Designing a Minibinder Against a DUF5615 Domain

The target is a DUF5615 domain-containing protein from Bryobacterales.

Target sequence: MRIRFQADADLDPDIGRGILRREPAIDWRPAKGFIADATPDPEVLRFAADNGRVLVSGDVSTIPRHFAAFIATRTSPGVILIPSRATVGYVIEKLLLTWLSWIAEDIENQIWWLPG

Starting binder: LKKTAKKLIRKFEEYYEEYGGDSFDEFEAEVEDLTLKIKLEEDGNFTKVTVELTSSENGKRVKVTVMFSDDTDDDEILDFIAELAEQLLEILQ

The two are predicted to dock like this:
Amino acid sequence: MRIRFQADADLDPDIGRGILRREPAIDWRPAKGFIADATPDPEVLRFAADNGRVLVSGDVSTIPRHFAAFIATRTSPGVILIPSRATVGYVIEKLLLTWLSWIAEDIENQIWWLPG
Amino acid sequence: LKKTAKKLIRKFEEYYEEYGGDSFDEFEAEVEDLTLKIKLEEDGNFTKVTVELTSSENGKRVKVTVMFSDDTDDDEILDFIAELAEQLLEILQ
């Protein structure tokens, strides 16, 4: 099964736009209309899991501990963390490679540190 | 608890500088009531790092796996794992 993505509110919207321009078949859900800016991390993780989506977030300083607490009690589709130093173009390329190379099982209950 | 955690993280950093990045590695250290386990598995294009903290005092355990691509510098892996271990301590209290 192909990975389905959920952008966190803090993620640059140009990432999703660029991904969909390159590969329209990717199931990418933007934060706008789905996740408000002030939504607490546990609620964001719950929302992504309820919808069967991997969360893509730039919140490298807090998501890991909330994720660890979350997966102690329920399954998460996984999280992709984007450090602030990563450029939009680099993130798009790595996410495209991830979607092409991985299935949902590969990232379930795990953190993917992108760009590394 | 925080000083104990820094000791554990320092022990891992020393281990990783000596053995990390080349092969399948396991690290385990215990200071007082805290046990830190870190397992590295390399699979072609990726390194999986599993970090587990256990407290014998309250029986709490936290575990998470992080995936890194093979183009990730060893220093970046080490820095992220050290930060992750500090974050996981907040769960153990």
């Amino acid at each position: 099964m192909r990975i389905r993505f959920q952008a966190d509110a803090d993620l640059d919207p140009d990432i999703g736009r660029g991904i969909l321009r390159r590969e329209p078949a990717i199931d990418w859900r933007p934060a706008k209309g789905f996740i408000a800016d002030a939504t607490p991390d546990p609620e964001v993780l719950r929302f992504a899991a309820d919808n069967g989506r991997v969360l893509v977030s730039g919140d490298v300083s807090t998501i890991p501990r909330h994720f660890a607490a979350f997966i102690a009690t329920r399954t998460s589709p996984g999280v992709i963390l984007i450090p602030s130093r990563a450029t939009v173009g680099y993130v798009i390329e790595k996410l495209l490679l991830t979607w092409l190379s991985w299935i949902a099982e590969d990232i379930e209950n795990q953190i993917w540190w992108l760009p590394g | 608890l925080k000083k104990t955690a820094k000791k554990l993280i320092r022990k891992f950093e020393e281990y990783y500088e000596e053995y990390g990045g080349d092969s399948f590695d396991e690290f385990e250290a215990e200071v007082e009531d805290l046990t830190l386990k870190i397992k590295l598995e390399e699979d072609g294009n990726f390194t999986k790092v599993t970090v587990e903290l256990t407290s014998s005092e309250n029986g709490k355990r936290v575990k998470v796996t992080v995936m890194f691509s093979d183009d990730t510098d060893d220093d970046e892996i080490l820095d992220f794992i050290a930060e992750l271990a500090e974050q996981l301590l907040e769960i153990l209290q």

All structures and binding outcomes here are computed predictions, with no experimental measurement behind them.

The first variant combines K48R, V64L and Q87M, and its computed binding is about unaltered. R48 gains a hydrogen bond to target Q110, and L64 reaches further, to target P64 and A68. M87, however, cannot make the glutamine's hydrogen bonds to the backbone of target V60, S61 and R65. Gains and losses may cancel, and the starting design remains the running best.

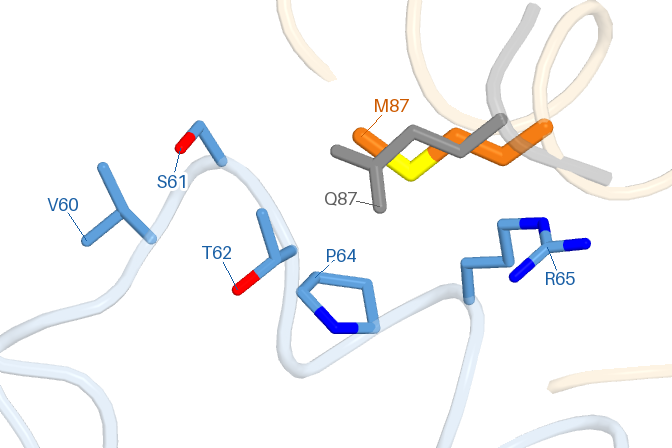
Q87M near target V60, S61, P64 and R65, with the old side chain gray, the new one orange and target residues blue. Dashes in these pictures mark polar contacts in a single prediction; some don't hold up in repeat predictions, and the text doesn't count them.

The combination N45K, E76D and I91L appears beneficial to predicted binding. K45, in a loop, only grazes target S101. In the binder's second helix, D76 keeps the salt bridge to target R85, and L91 lies against target R65, A68 and A69 as isoleucine did. Binder F80 adds contact with target V60, but these small shifts single out no cause. All three changes are carried forward.

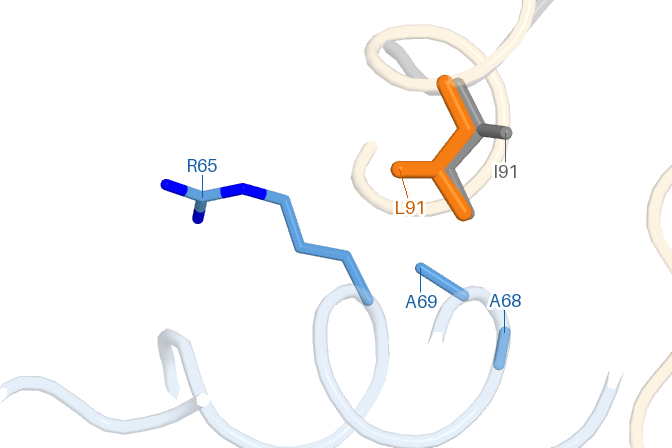
I91L beside target R65, A68 and A69.

Where F46Y, K48Q and V66M are made, modelled affinity slips. Y46 adds a hydrogen bond to target W102, and M66 still meets target I111. Yet Q48 loses the hydrogen bond that K48 makes to target Q110 in the running best, and binder M67 parts from target W102 and Q110. These losses may outweigh the gain.

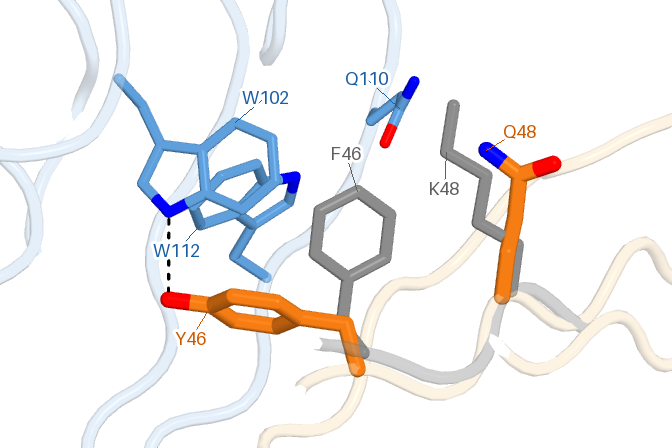
F46Y and K48Q with target W102, Q110 and W112.

Predicted binding strength for the K48E, F68M, E90N and L91N variant seems lower than for the running best. E48 loses the bond to target Q110, and N90 the salt bridge to target R65. N91 bonds to that arginine's backbone but abandons target A68 and A69, whose methyl groups probably suit a nonpolar partner. M68 stays against target W113.

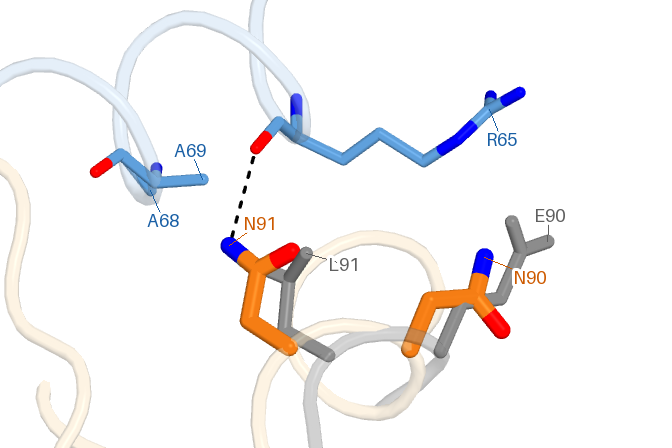
L91N and E90N near target R65, A68 and A69.

Computed for T54S, T65P, M67N and L84S: much weaker binding. Positions 65 and 67 lie in the binder's fourth strand, which pairs with the backbone of target I111 and W113. The pairing survives, and N67 hydrogen-bonds to target Q110, but binder V64 loses target F67 and I111. Proline at 65 may distort this stretch of strand. S54 and S84 have little or no target contact.

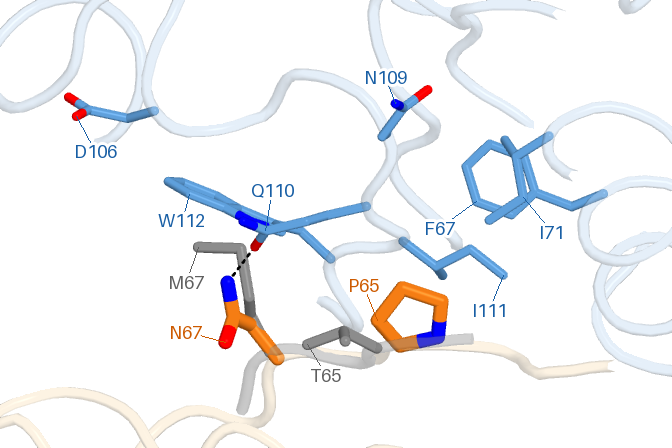
M67N and T65P with target F67, I71, Q110, I111 and W112.

The set K45E, F68M and E83R appears detrimental to predicted binding. E45 loses a faint contact with target S101, and R83 merely brushes target V60. M68 still touches target W113, though without a ring to lay against the indole. Both variants with F68M have lost ground, hinting at an aromatic preference without isolating it.

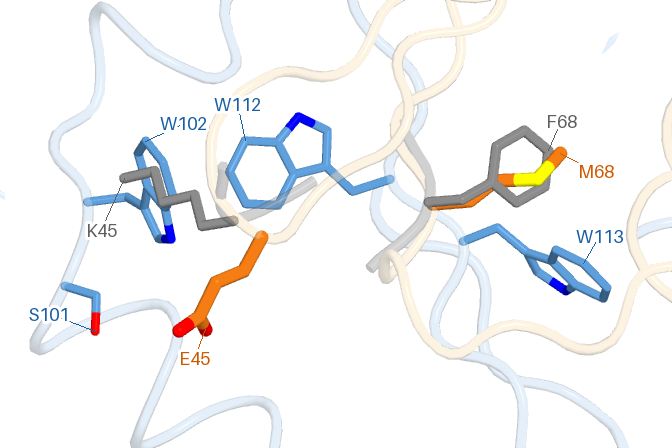
F68M and K45E near target S101, W102 and W113.

With F80G, Q87E and E90I, expected affinity falls. Glycine removes the ring that rests against target V60, L81 and W113, probably leaving a hollow, and may also loosen the binder's helix. E87 trades backbone hydrogen bonds for a salt bridge to target R65, while I90 gives up its own bridge to that residue.

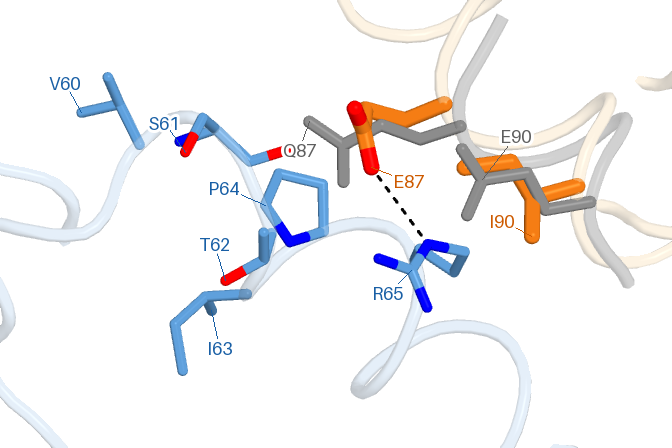
Q87E and E90I near target V60, S61, P64 and R65.

For V66Y, D76Q, F80Y and L91Q, modelled binding seems far weaker than for the running best. Y66 gains a hydrogen bond to target W113, but neutral Q76 loses the salt bridge to target R85. Y80 loses target V60 and L81, and Q91 loses target A68 and A69. The added polar groups seem poorly matched to these hydrophobic surfaces.

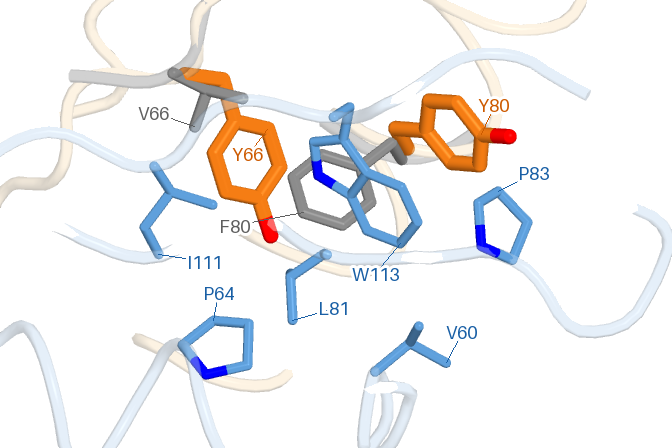
F80Y and V66Y with target V60, L81, I111 and W113.

Computed for K45Q, E83Y and Q87W: far weaker binding. Q45 remains peripheral, and Y83 gains a hydrogen bond to the backbone of target S61. W87 forfeits the glutamine's backbone bonds, while binder F80 loses target V60 and L81. Two bulky rings a helical turn apart may keep the helix from seating closely.

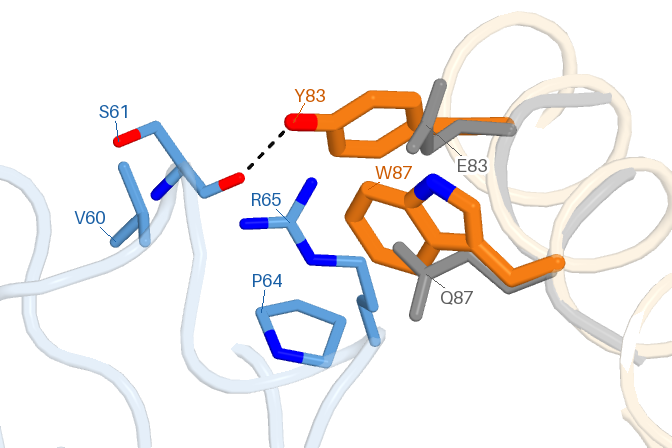
Q87W and E83Y near target V60, S61, P64 and R65, with the old binder laid onto the new pose.

The pair E83H and Q87E appears inconsequential for predicted binding. H83 hydrogen-bonds to the backbone of target S61, and E87 forms a salt bridge with target R65. In exchange, the bonds from Q87 and the bridge from binder E90 disappear. The trade looks roughly even, and the running best stands.

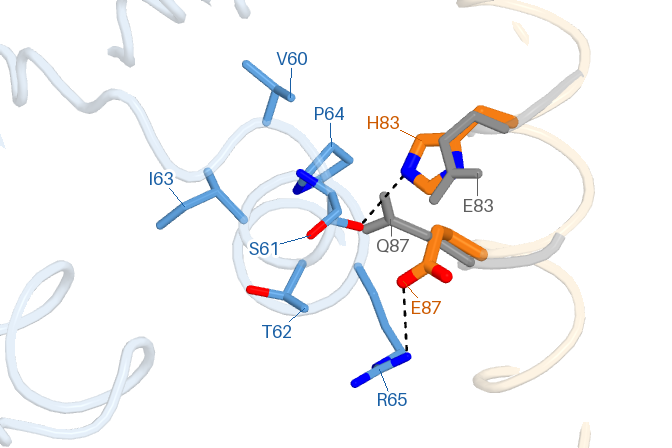
Q87E and E83H beside target V60, S61 and R65.

Where F46Y, V66L and F80L are made, predicted affinity drops steeply. Y46 and L66 keep their partners, target W102 and I111. The smaller L80 retains target W113 but no longer reaches target V60 or L81, suggesting that hydrophobicity alone is not enough here. Binder V64 also loses target F67, so the cost may be shared.

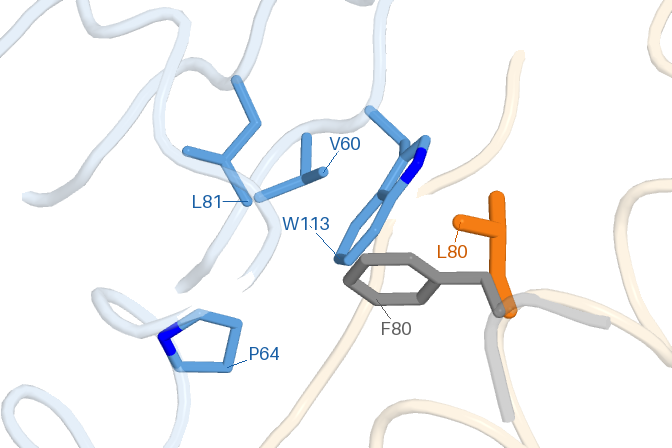
F80L with target V60, L81 and W113.

Computed binding strength for F68Y, S69P, E83H and Q87E seems higher than for the running best. H83 bonds to the backbone of target V60 and S61, and E87 bridges to target R65. Since that pair was neutral alone, the gain probably depends on Y68, P69 or both. These keep their predecessors' partners, target W113 and W112 respectively, so contacts offer little explanation, though proline may stiffen the strand's end. All four changes are kept.

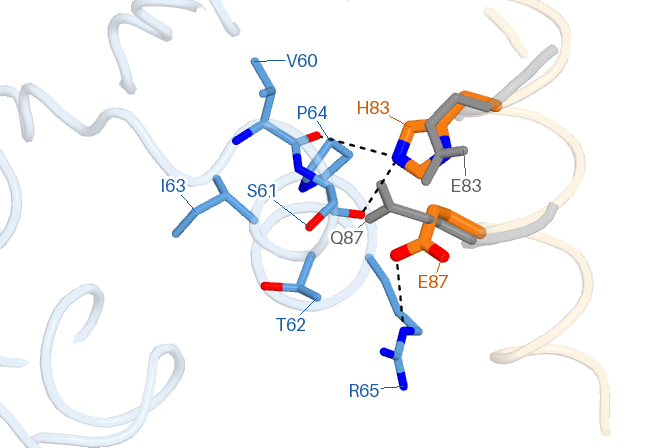
Q87E and E83H near target V60, S61, P64 and R65.

Computed for F46K, V66I, M67N and E87Q: weaker binding. K46 puts a charged side chain where a ring lay against target W102 and W112, plausibly a poorer fit. N67 hydrogen-bonds to target Q110 but leaves target W102 and I107, and binder K48 loses its bond to Q110. I66 keeps target I111, while Q87 regains its backbone bonds at the expense of the salt bridge.

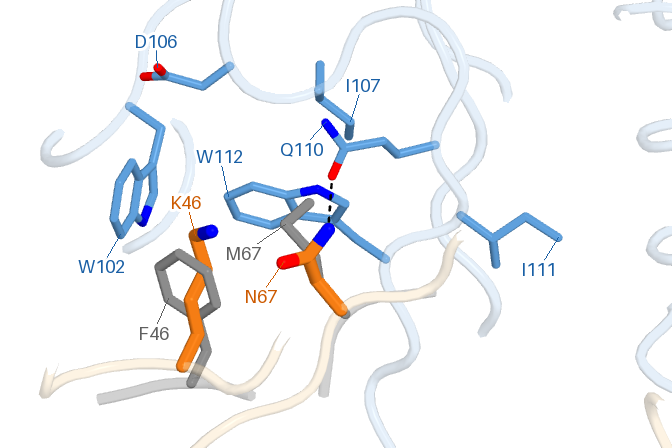
M67N and F46K with target W102, I107, Q110 and W112.

M67F with P69I appears strongly detrimental to modelled binding. F67 preserves the strand pairing but loses target W102 and I107, and I69 still touches target W112. Binder K48 and T65 both lose target Q110. A rigid ring may crowd this site, or the loss of proline may matter.

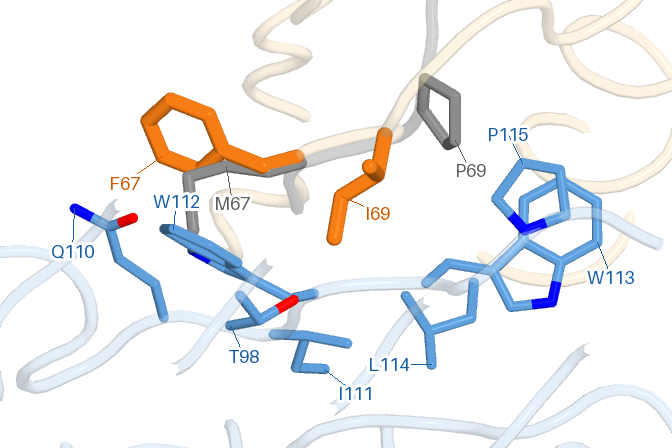
M67F and P69I near target Q110, W112 and W113.

Where K48R and M67N are made, predicted affinity climbs. R48 keeps the hydrogen bond to target Q110, and N67 adds bonds to Q110 and the backbone of target I111. Binder D43 now bonds to target W102, F46 reaches target L114, and P69 shifts from target W112 to K94. Both changes appeared earlier in variants that failed to improve, so their value may depend on each other or on their neighbours. Both are carried forward.

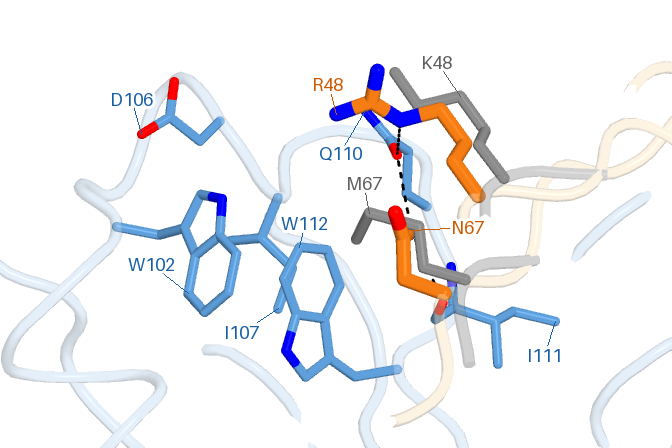
M67N and K48R with target W102, Q110, I111 and W112.

Expected binding strength for L40V and K63A seems far below that of the running best. Neither position makes substantial target contact before or after, yet the new contacts of binder D43, F46 and P69 vanish. Direct contacts do not explain this, but the smaller side chains may alter how the binder's sheet is supported.

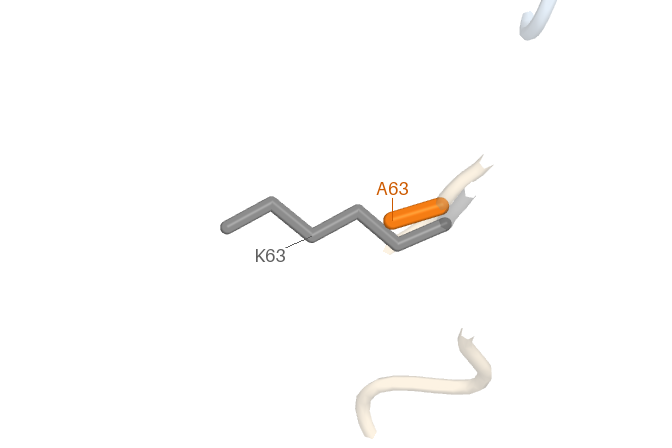
K63A, with no target residue close enough to be drawn.

Computed for V64I, T72D, F80K and E90R: much weaker binding. I64 loses target I111 while gaining target P64 and A68. D72, in a loop, leaves target W113 and P115, and K80 also leaves W113. R90 sets a positive charge beside target R65. Lost packing and charge repulsion probably both contribute.

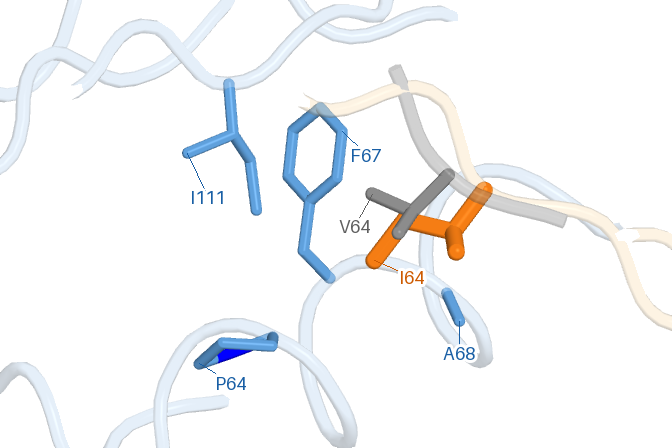
V64I with target P64, F67, A68 and I111.

The best design overall carries N45K, K48R, M67N, F68Y, S69P, E76D, E83H, Q87E and I91L. It is predicted to bind far better than the start, with a confidently modelled interface.

Final binder: LKKTAKKLIRKFEEYYEEYGGDSFDEFEAEVEDLTLKIKLEEDGKFTRVTVELTSSENGKRVKVTVNYPDDTDDDDILDFIAHLAEELLELLQ

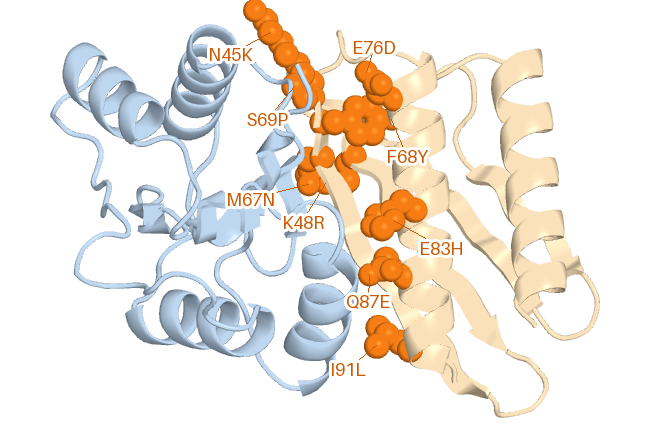
The whole final complex, with the target pale blue, the binder pale orange and side chains that differ from the start as orange spheres.

For this target, the predictions favor a binder strand whose positions 65 and 67 pair with the backbone of target I111 and W113. Around it, they favor valines at binder 64 and 66 against target I111, aromatic rings at 68 and 80 against target W113, phenylalanine at 46 against target W102 and W112, and proline at 69. Target Q110 is best served by arginine at 48 together with asparagine at 67. Along the binder's helix, the favored choices are an acid at 76 for target R85, histidine at 83 for the backbone of target S61, glutamate at 87 for target R65, and leucine at 91 for target A68 and A69.

The predictions discourage proline at binder 65, large rings at 67 or 87, polar residues at 91, replacing F80, positive charge near target R65, and trimming L40 and K63 together. Because every variant combines changes, these preferences are inferences from groups of changes.